Binder variants against the glycine betaine transport ATP-binding protein OpuAA

Target, OpuAA from Clostridia: MNTVIEGKDINVKSRERVLLDVKRIGLNKGEIFAVIGPNGAGKSTLLRVMALLQVPQRGEIYFKGEKVARKDRVRIRRKMAVVFQEPLFLNATVLENITLGLKIRGVNQRVAMEKAEYWLERFKAEKLSNRWARSLSGGEAQRVSLARAFALEPEVLFLDEPFSNLDVFIRESLIADFFEALKTTGITTLFITHDLEEVLLFANRVMVLMGGKVVQEGTPLELVENPLTDELKRFIQAWERSKAKMLHLL

Starting 65-residue minibinder: SMKEELKAFVYRKLKDPEKREEALKVADHSEVVSSGGKASPKEIYYFAKYIRDHFFEYVDELANQ

Co-folded model of the target and the binder:
Amino acid sequence: MNTVIEGKDINVKSRERVLLDVKRIGLNKGEIFAVIGPNGAGKSTLLRVMALLQVPQRGEIYFKGEKVARKDRVRIRRKMAVVFQEPLFLNATVLENITLGLKIRGVNQRVAMEKAEYWLERFKAEKLSNRWARSLSGGEAQRVSLARAFALEPEVLFLDEPFSNLDVFIRESLIADFFEALKTTGITTLFITHDLEEVLLFANRVMVLMGGKVVQEGTPLELVENPLTDELKRFIQAWERSKAKMLHLL
Amino acid sequence: SMKEELKAFVYRKLKDPEKREEALKVADHSEVVSSGGKASPKEIYYFAKYIRDHFFEYVDELANQ
Repeated sequence: MNTVIEGKDINVKSRERVLLDVKRIGLNKGEIFAVIGPNGAGKSTLLRVMALLQVPQRGEIYFKGEKVARKDRVRIRRKMAVVFQEPLFLNATVLENITLGLKIRGVNQRVAMEKAEYWLERFKAEKLSNRWARSLSGGEAQRVSLARAFALEPEVLFLDEPFSNLDVFIRESLIADFFEALKTTGITTLFITHDLEEVLLFANRVMVLMGGKVVQEGTPLELVENPLTDELKRFIQAWERSKAKMLHLL
Repeated sequence: SMKEELKAFVYRKLKDPEKREEALKVADHSEVVSSGGKASPKEIYYFAKYIRDHFFEYVDELANQ
């Protein structure tokens, strides 16, 4: 069994409303797992539960086959990295934002600086090292946020719509650099997206959430060729029409 | 503020002046910022929680060295 992280019988409620009801989600080593669905489907909640940032009302998380006890959540989360949709930083330089994260994980300063410079270069952000993080453009900030995540060398990487707020030219360049980083590192990854193109480009498996529940899971090809619900079928058809229209006009 | 919370935790947990100084330098940078100002309150909350929890574990490890 090669499962790195698994959630079983996950239930999250807000007052009386069920926000998430997922019987099983599991990521195997090296797998790139996409979560898609409409806004409000529970995607970010599922990410936070799996990343050990939010405690579900019911259910258990297993890391490398062992149940995660409440007392162990922070220690295990140290083996993870999370990238939120909007980049957030400490009020410090780019370099400090990365090296401080490594320092609190026990990495000495010289090694932390070497890792930071390496990953900033991989994301074409090395010239930003001494910039204040608050001064970055949206595209620059996202490059730095991804570099920071990879510099932690996590066992699991979680990304919440990492490309959604970028203009097309910045987005395409960043996606290419991110894809290369994933290929060379093999980091087990869960990412949330609304863009089926990203799913087709990156993912080995995809899960569709609607109303807090899993409506389908499989390979990207299986979802496109054999959608199991009318709602998913309509979503795929709308995406295909939009994509085909753009391609015919180009 | 998160910075003040982290510093208070340092003073409570670390008695060694050198370890205390080291941890306080890290805490001094703990204000959360956004380059675009578009982050939701939930995103800010979970990012701050992530930073705070890992800082607390770091301080506890220093105290046990």

All structures and outcomes here were computed, by predicting each complex and evaluating its interface, and none was measured.

1. The first trial made the binder replacements Phe47Asp + Glu57Gln in helix 3. Phe47 had rested against target Phe84, Leu88 and Phe89, while Glu57 touched target Val74 and formed a salt bridge with Arg78. The calculation strongly disfavored the pair. No reliable binding pose emerged, plausibly because a charge on that hydrophobic patch is costly. The starting design remained the current lead.

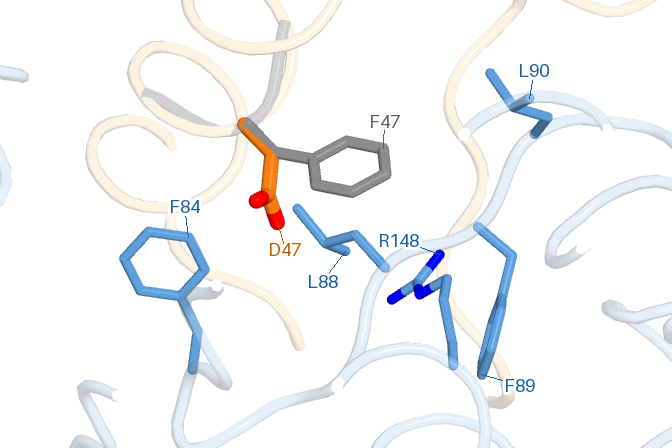
Phe47Asp near target Phe84, Leu88 and Phe89, with the old side chain gray, the new one orange and target residues blue. Each close-up shows one of several predicted models, with close polar atoms joined by dashes; the discussion ignores those that don't recur across predictions.

2. Ser35Pro + Lys42Glu changed a loop serine hydrogen-bonded to the backbone of target Leu136 and a helix 3 lysine near target Arg48. The predicted effect was positive, and both were kept. Pro35 lay against target Phe89, Arg134, Leu136 and Ala141, and Glu42 formed a salt bridge with target Arg48. Turning repulsion into attraction probably helped, as may the added packing.

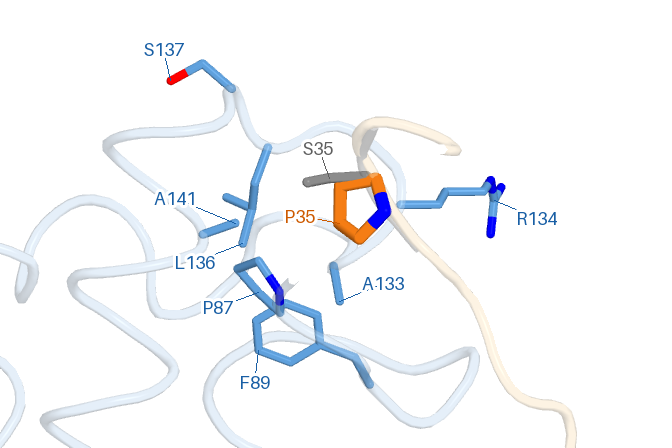
Ser35Pro beside target Phe89, Arg134, Leu136 and Ala141.

3. Glu43Arg + Tyr46Arg + Phe47Asp altered helix 3. Glu43 had hydrogen-bonded to the backbone of target Glu86, Tyr46 touched target Arg48, Leu53, Gln54 and Phe84, and Phe47 covered the hydrophobic patch. This variant was expected to be a much weaker binder. It could not be placed reliably, and Asp47 was again a suspect, though not tested alone.

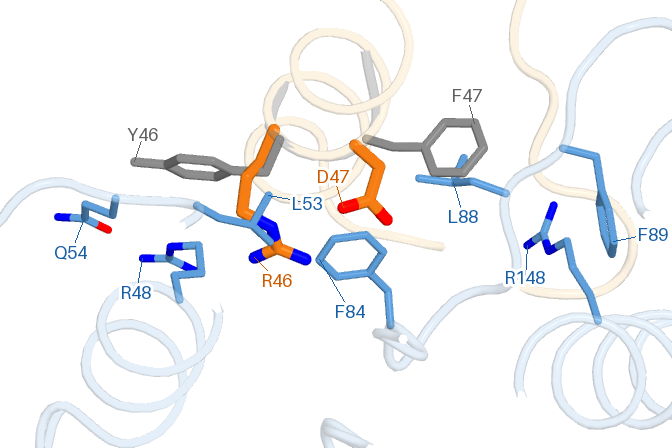
Tyr46Arg + Phe47Asp laid onto the earlier design's pose, near target Arg48, Phe84 and Phe89.

4. In Gly36Ser + Asp53Gln + Tyr58Trp, the loop glycine had no steady partner. On helix 3, Asp53 had touched target Val74 and paired with Arg77, and Tyr58 touched target Ile104. Favored by the calculation, this became the current lead. Ser36 hydrogen-bonded to target Glu86, Gln53 hydrogen-bonded to target Arg77, and Trp58 spanned target Lys103 and Ile104. The new bonds and larger ring may together have outweighed the lost salt bridge.

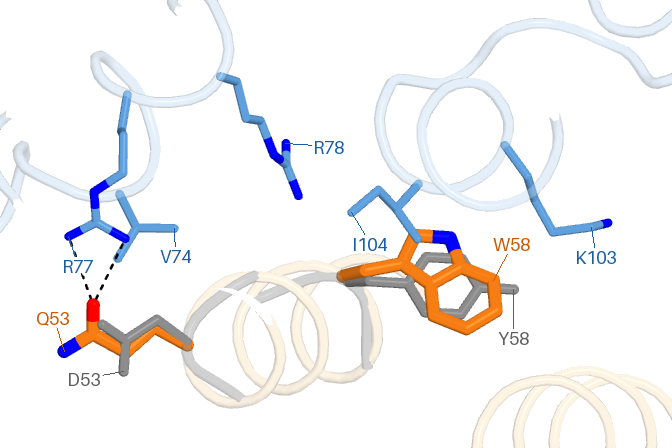
Tyr58Trp + Asp53Gln with target Val74, Arg77, Lys103 and Ile104.

5. Ala39Val + Tyr50Gln replaced a loop alanine on target Leu88 and a helix 3 tyrosine that touched target Leu53 and Arg77 and hydrogen-bonded to Arg105. Predicted binding hardly changed, so neither was kept. Val39 had no steady contact, and Gln50 retained only target Leu53, suggesting that the tyrosine ring was dispensable.

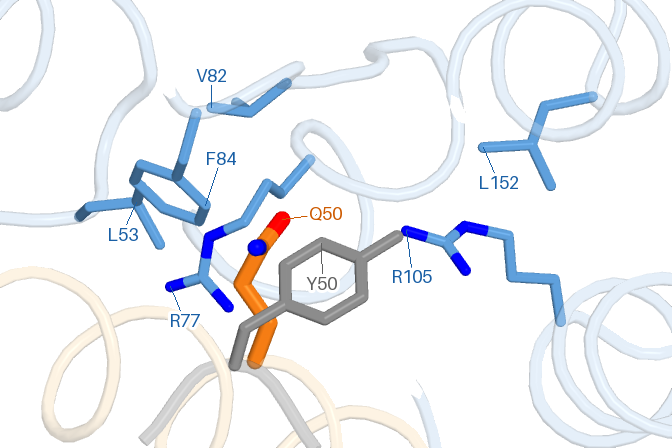
Tyr50Gln among target Leu53, Arg77 and Arg105.

6. Next came Val33Phe + Glu43Thr. Loop residue Val33 had shared a backbone hydrogen bond with target Phe89 and touched Asn91 and Arg134, while Glu43 bonded to the target backbone at Gln85 and Glu86. The predicted effect was negative. Phe33 kept its bond and added target Leu90 and Ala133, but Thr43 merely touched target Phe84, and binder Pro35 and Tyr46 lost some packing. Either bulk in the loop or the missing hydrogen bonds could have been responsible.

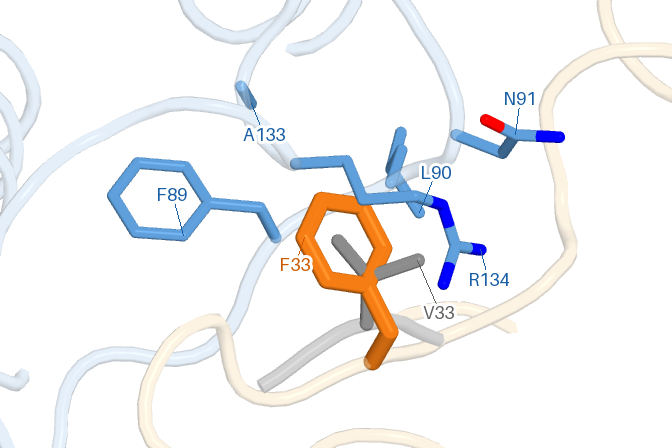
Val33Phe near target Phe89, Asn91 and Arg134.

7. Tyr46Arg + Glu57Gln replaced the broadly packed tyrosine, which also hydrogen-bonded to target Gln54, and a glutamate now touching only target Val74. The calculation was indifferent, and the current lead stayed. Gln57 kept its contact, whereas Arg46 sat against target Arg48, which lost its salt bridge to binder Glu42. The contacts did not explain this tolerance.

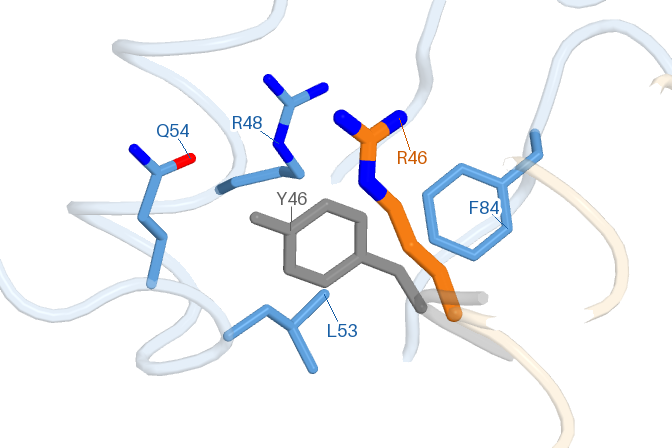
Tyr46Arg with target Arg48, Leu53, Gln54 and Phe84.

8. Lys38Tyr + Trp58Ile changed a loop lysine resting on target Glu86 and the tryptophan covering target Lys103 and Ile104. A much weaker binder was predicted. Tyr38 only grazed target Glu86, Ile58 met target Ile104 and Arg105, and binder Glu22 lost its salt bridge to target Lys103. Losing the broad ring may have loosened this region, although position 38 could also have mattered.

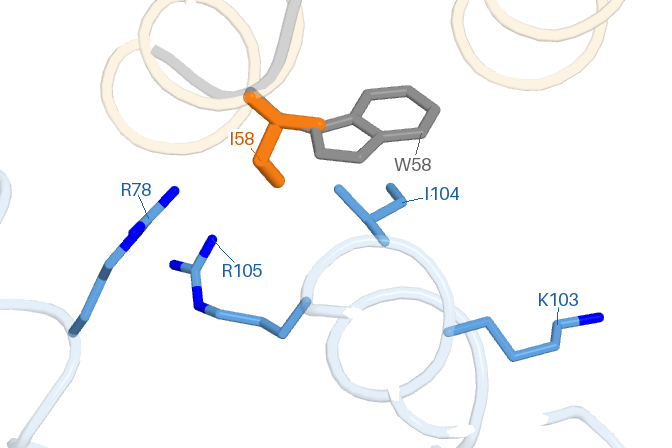
Trp58Ile beside target Lys103, Ile104 and Arg105.

9. Tyr46Glu + His54Trp replaced the tyrosine by target Arg48 and a helix 3 histidine nestled among target Val74, Arg77, Arg78 and Ile104, with a hydrogen bond to Arg77. The predicted effect was strongly negative. Glu46 made no lasting contact, and Trp54 shifted to target Gly101, Ile104 and Arg105. Since Tyr46 had been replaceable in trial 7, an oversized residue at 54 was a plausible cause, without ruling out Glu46.

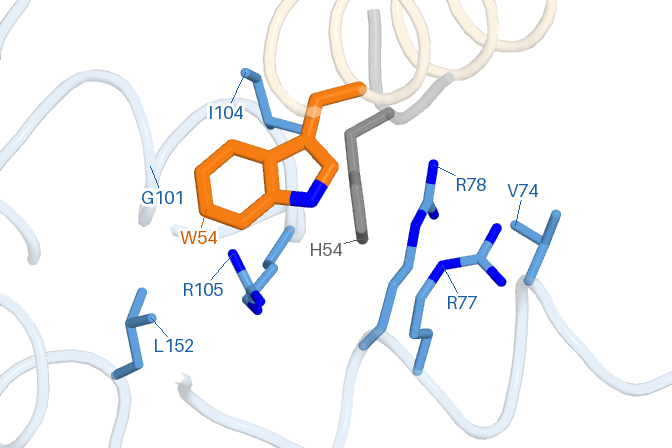
His54Trp among target Val74, Arg77, Ile104 and Arg105.

10. In Val32Leu + Glu42Trp + His54Arg, the loop valine had touched target Leu88, the glutamate paired with target Arg48, and the histidine occupied its arginine-lined site. The combination was heavily disfavored by the calculation. Leu32 only brushed the target, Trp42 found no steady partner, and Arg54 approached target Arg105. Lost packing, a lost salt bridge and charge repulsion may all have contributed.

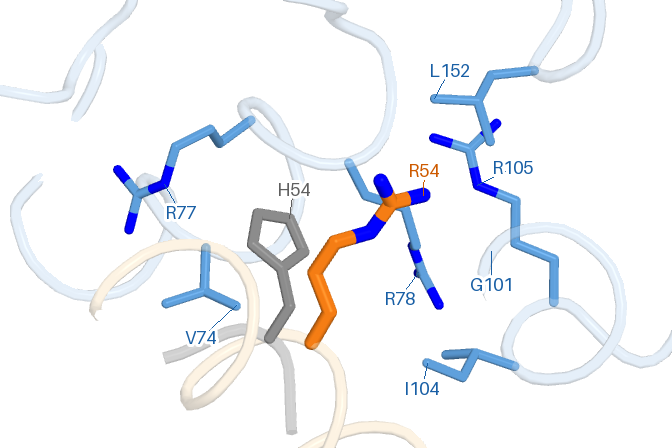
His54Arg near target Arg77, Arg78, Ile104 and Arg105.

11. Glu22Arg + Glu43Arg + Gln53Met involved three polar links: helix 2's salt bridge to target Lys103, the bonds to the target's Gln85 and Glu86 backbone, and a hydrogen bond to target Arg77. The variant was expected to bind far more weakly. Arg22 lost contact, Arg43 hydrogen-bonded only to target Gln85, and Met53 lay against target Leu53 and Arg77. Two acid-to-arginine swaps probably suited this largely basic surface poorly.

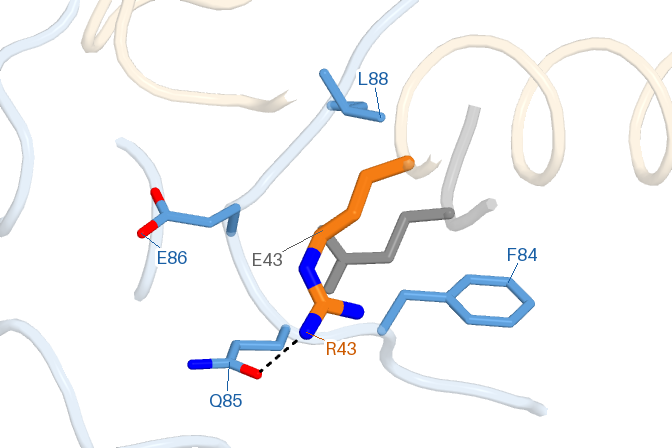
Glu43Arg with target Phe84, Gln85 and Glu86.

12. Tyr50Asp + Glu57Leu replaced the tyrosine contacting target Leu53, Arg77 and Arg105 and the glutamate on target Val74. The calculation favored the pair, which became the current lead. Asp50 formed salt bridges with both arginines, and Leu57 lay along target Val74, Arg75 and Arg78. Glutamine at 50 had brought no evident gain, so the charge likely mattered, though leucine's packing on the arginines' nonpolar stems may have shared the credit.

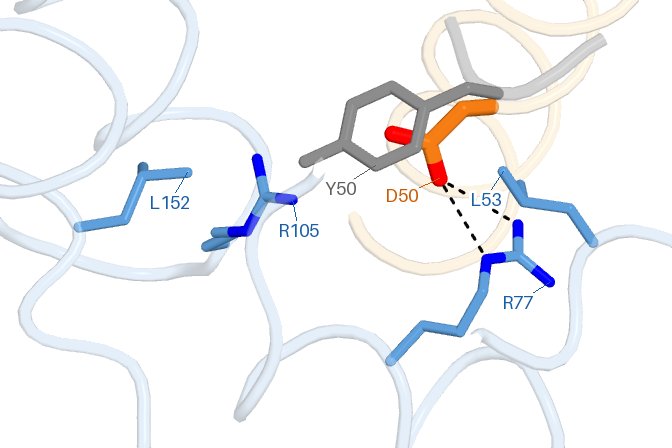
Tyr50Asp among target Leu53, Arg77 and Arg105.

13. Pro35Tyr + Ile51Glu changed the proline on target Phe89 and Arg134 and a helix 3 isoleucine on target Leu90 and Ile104. The result was expected to be a weaker binder. Tyr35 moved to target Leu136, Ser137, Gly138 and Ala141, and Glu51 paired with target Arg105. These gains apparently did not repay the lost hydrophobic packing and binder His29's lost backbone bond to target Asn91.

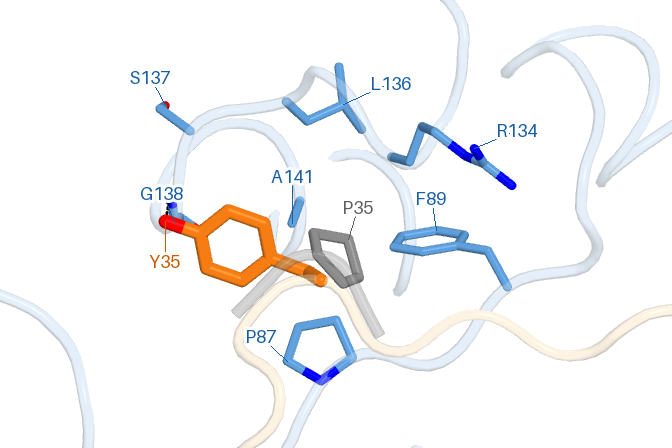
Pro35Tyr near target Phe89, Leu136 and Gly138.

14. Glu43Thr + Tyr46Leu + Leu57Lys altered the glutamate bonded to the target backbone, the tyrosine by target Arg48 and Gln54, and the leucine on target Val74, Arg75 and Arg78. The predicted effect was about neutral, and none was adopted. Thr43 touched target Phe84 and Leu88, Leu46 touched only target Arg48, and Lys57 kept leucine's partners, probably through its long carbon chain. Tolerance of Thr43 here pointed toward Phe33 as the problem in trial 6.

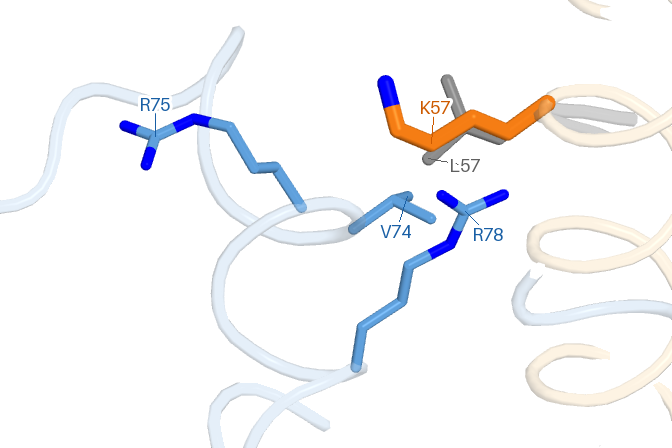
Leu57Lys beside target Val74, Arg75 and Arg78.

15. His29Lys + His54Gln replaced a helix 2 histidine contacting target Asn91, Ala92 and Leu100 and the histidine among the target's arginines. The calculation showed no real preference, leaving the current lead in place. Lys29 lost the backbone bond but paired with target Glu96, while Gln54 hydrogen-bonded to target Arg78 and the Val74 backbone. Glutamine's moderate size and neutrality may explain why it fitted.

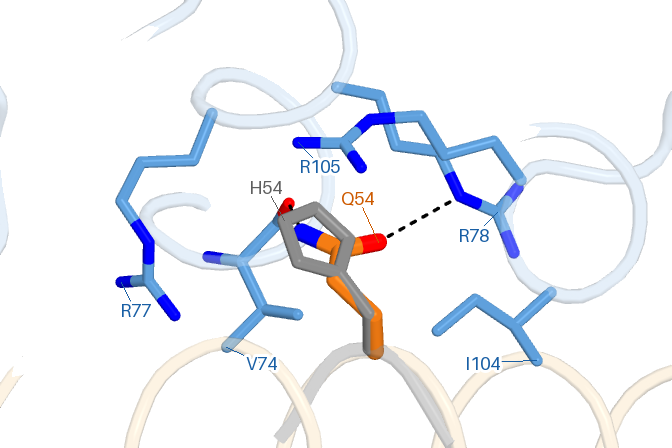
His54Gln with target Val74, Arg78 and Ile104.

16. Phe47Tyr + Leu57Tyr changed the ring on target Phe84, Leu88, Phe89 and Arg148 and the leucine on target Val74, Arg75 and Arg78. Expected binding was about the same, and neither was retained. Tyr47 still covered the hydrophobic patch and hydrogen-bonded to target Arg148, while Tyr57 kept the same neighbors. Preserved packing probably accounted for the tie.

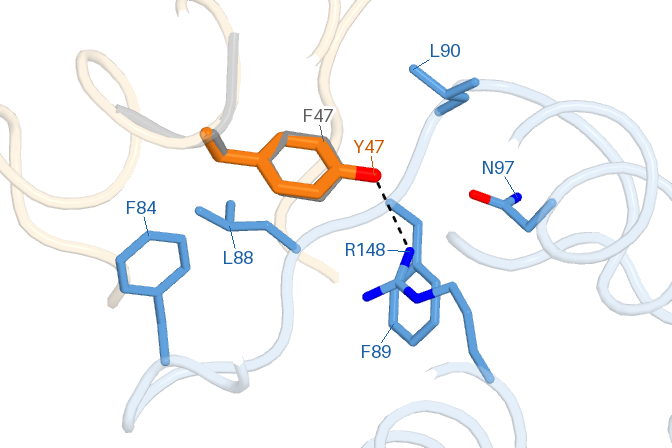
Phe47Tyr near target Phe84, Leu88, Phe89 and Arg148.

The best design came from trial 12 and carried Ser35Pro + Gly36Ser + Lys42Glu + Tyr50Asp + Asp53Gln + Glu57Leu + Tyr58Trp. It had a confidently predicted interface and was expected to be a much stronger binder than the start.

Final sequence: SMKEELKAFVYRKLKDPEKREEALKVADHSEVVSPSGKASPEEIYYFAKDIRQHFFLWVDELANQ

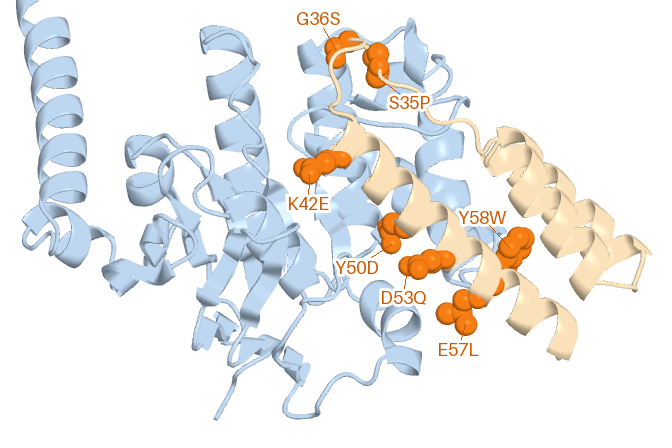
The final complex, with the target pale blue, the binder pale orange and side chains differing from the start as orange spheres.

For this target, the predictions favored a hydrophobic core: an aromatic ring at binder position 47 on target Phe84, Leu88 and Phe89, supported by Val32, Ile44 and Ile51. The binder backbone at 29, 31 and 33 bonded to target Asn91 and Phe89, with Pro35 and Ser36 extending the loop's contacts. Around this core, the favored designs had acids at 22, 42 and 50 facing target Lys103, Arg48 and the Arg77 and Arg105 pair, a medium-sized polar residue at 54, and a large ring at 58. Binder positions 46 and 57 accepted varied side chains.

Because replacements came in groups, the warnings are inferences. On the binder, the predictions argued against acids at 47 or 51, arginine at 22, 43 or 54, extra bulk at 32, 33 or 54, and a smaller side chain at 58.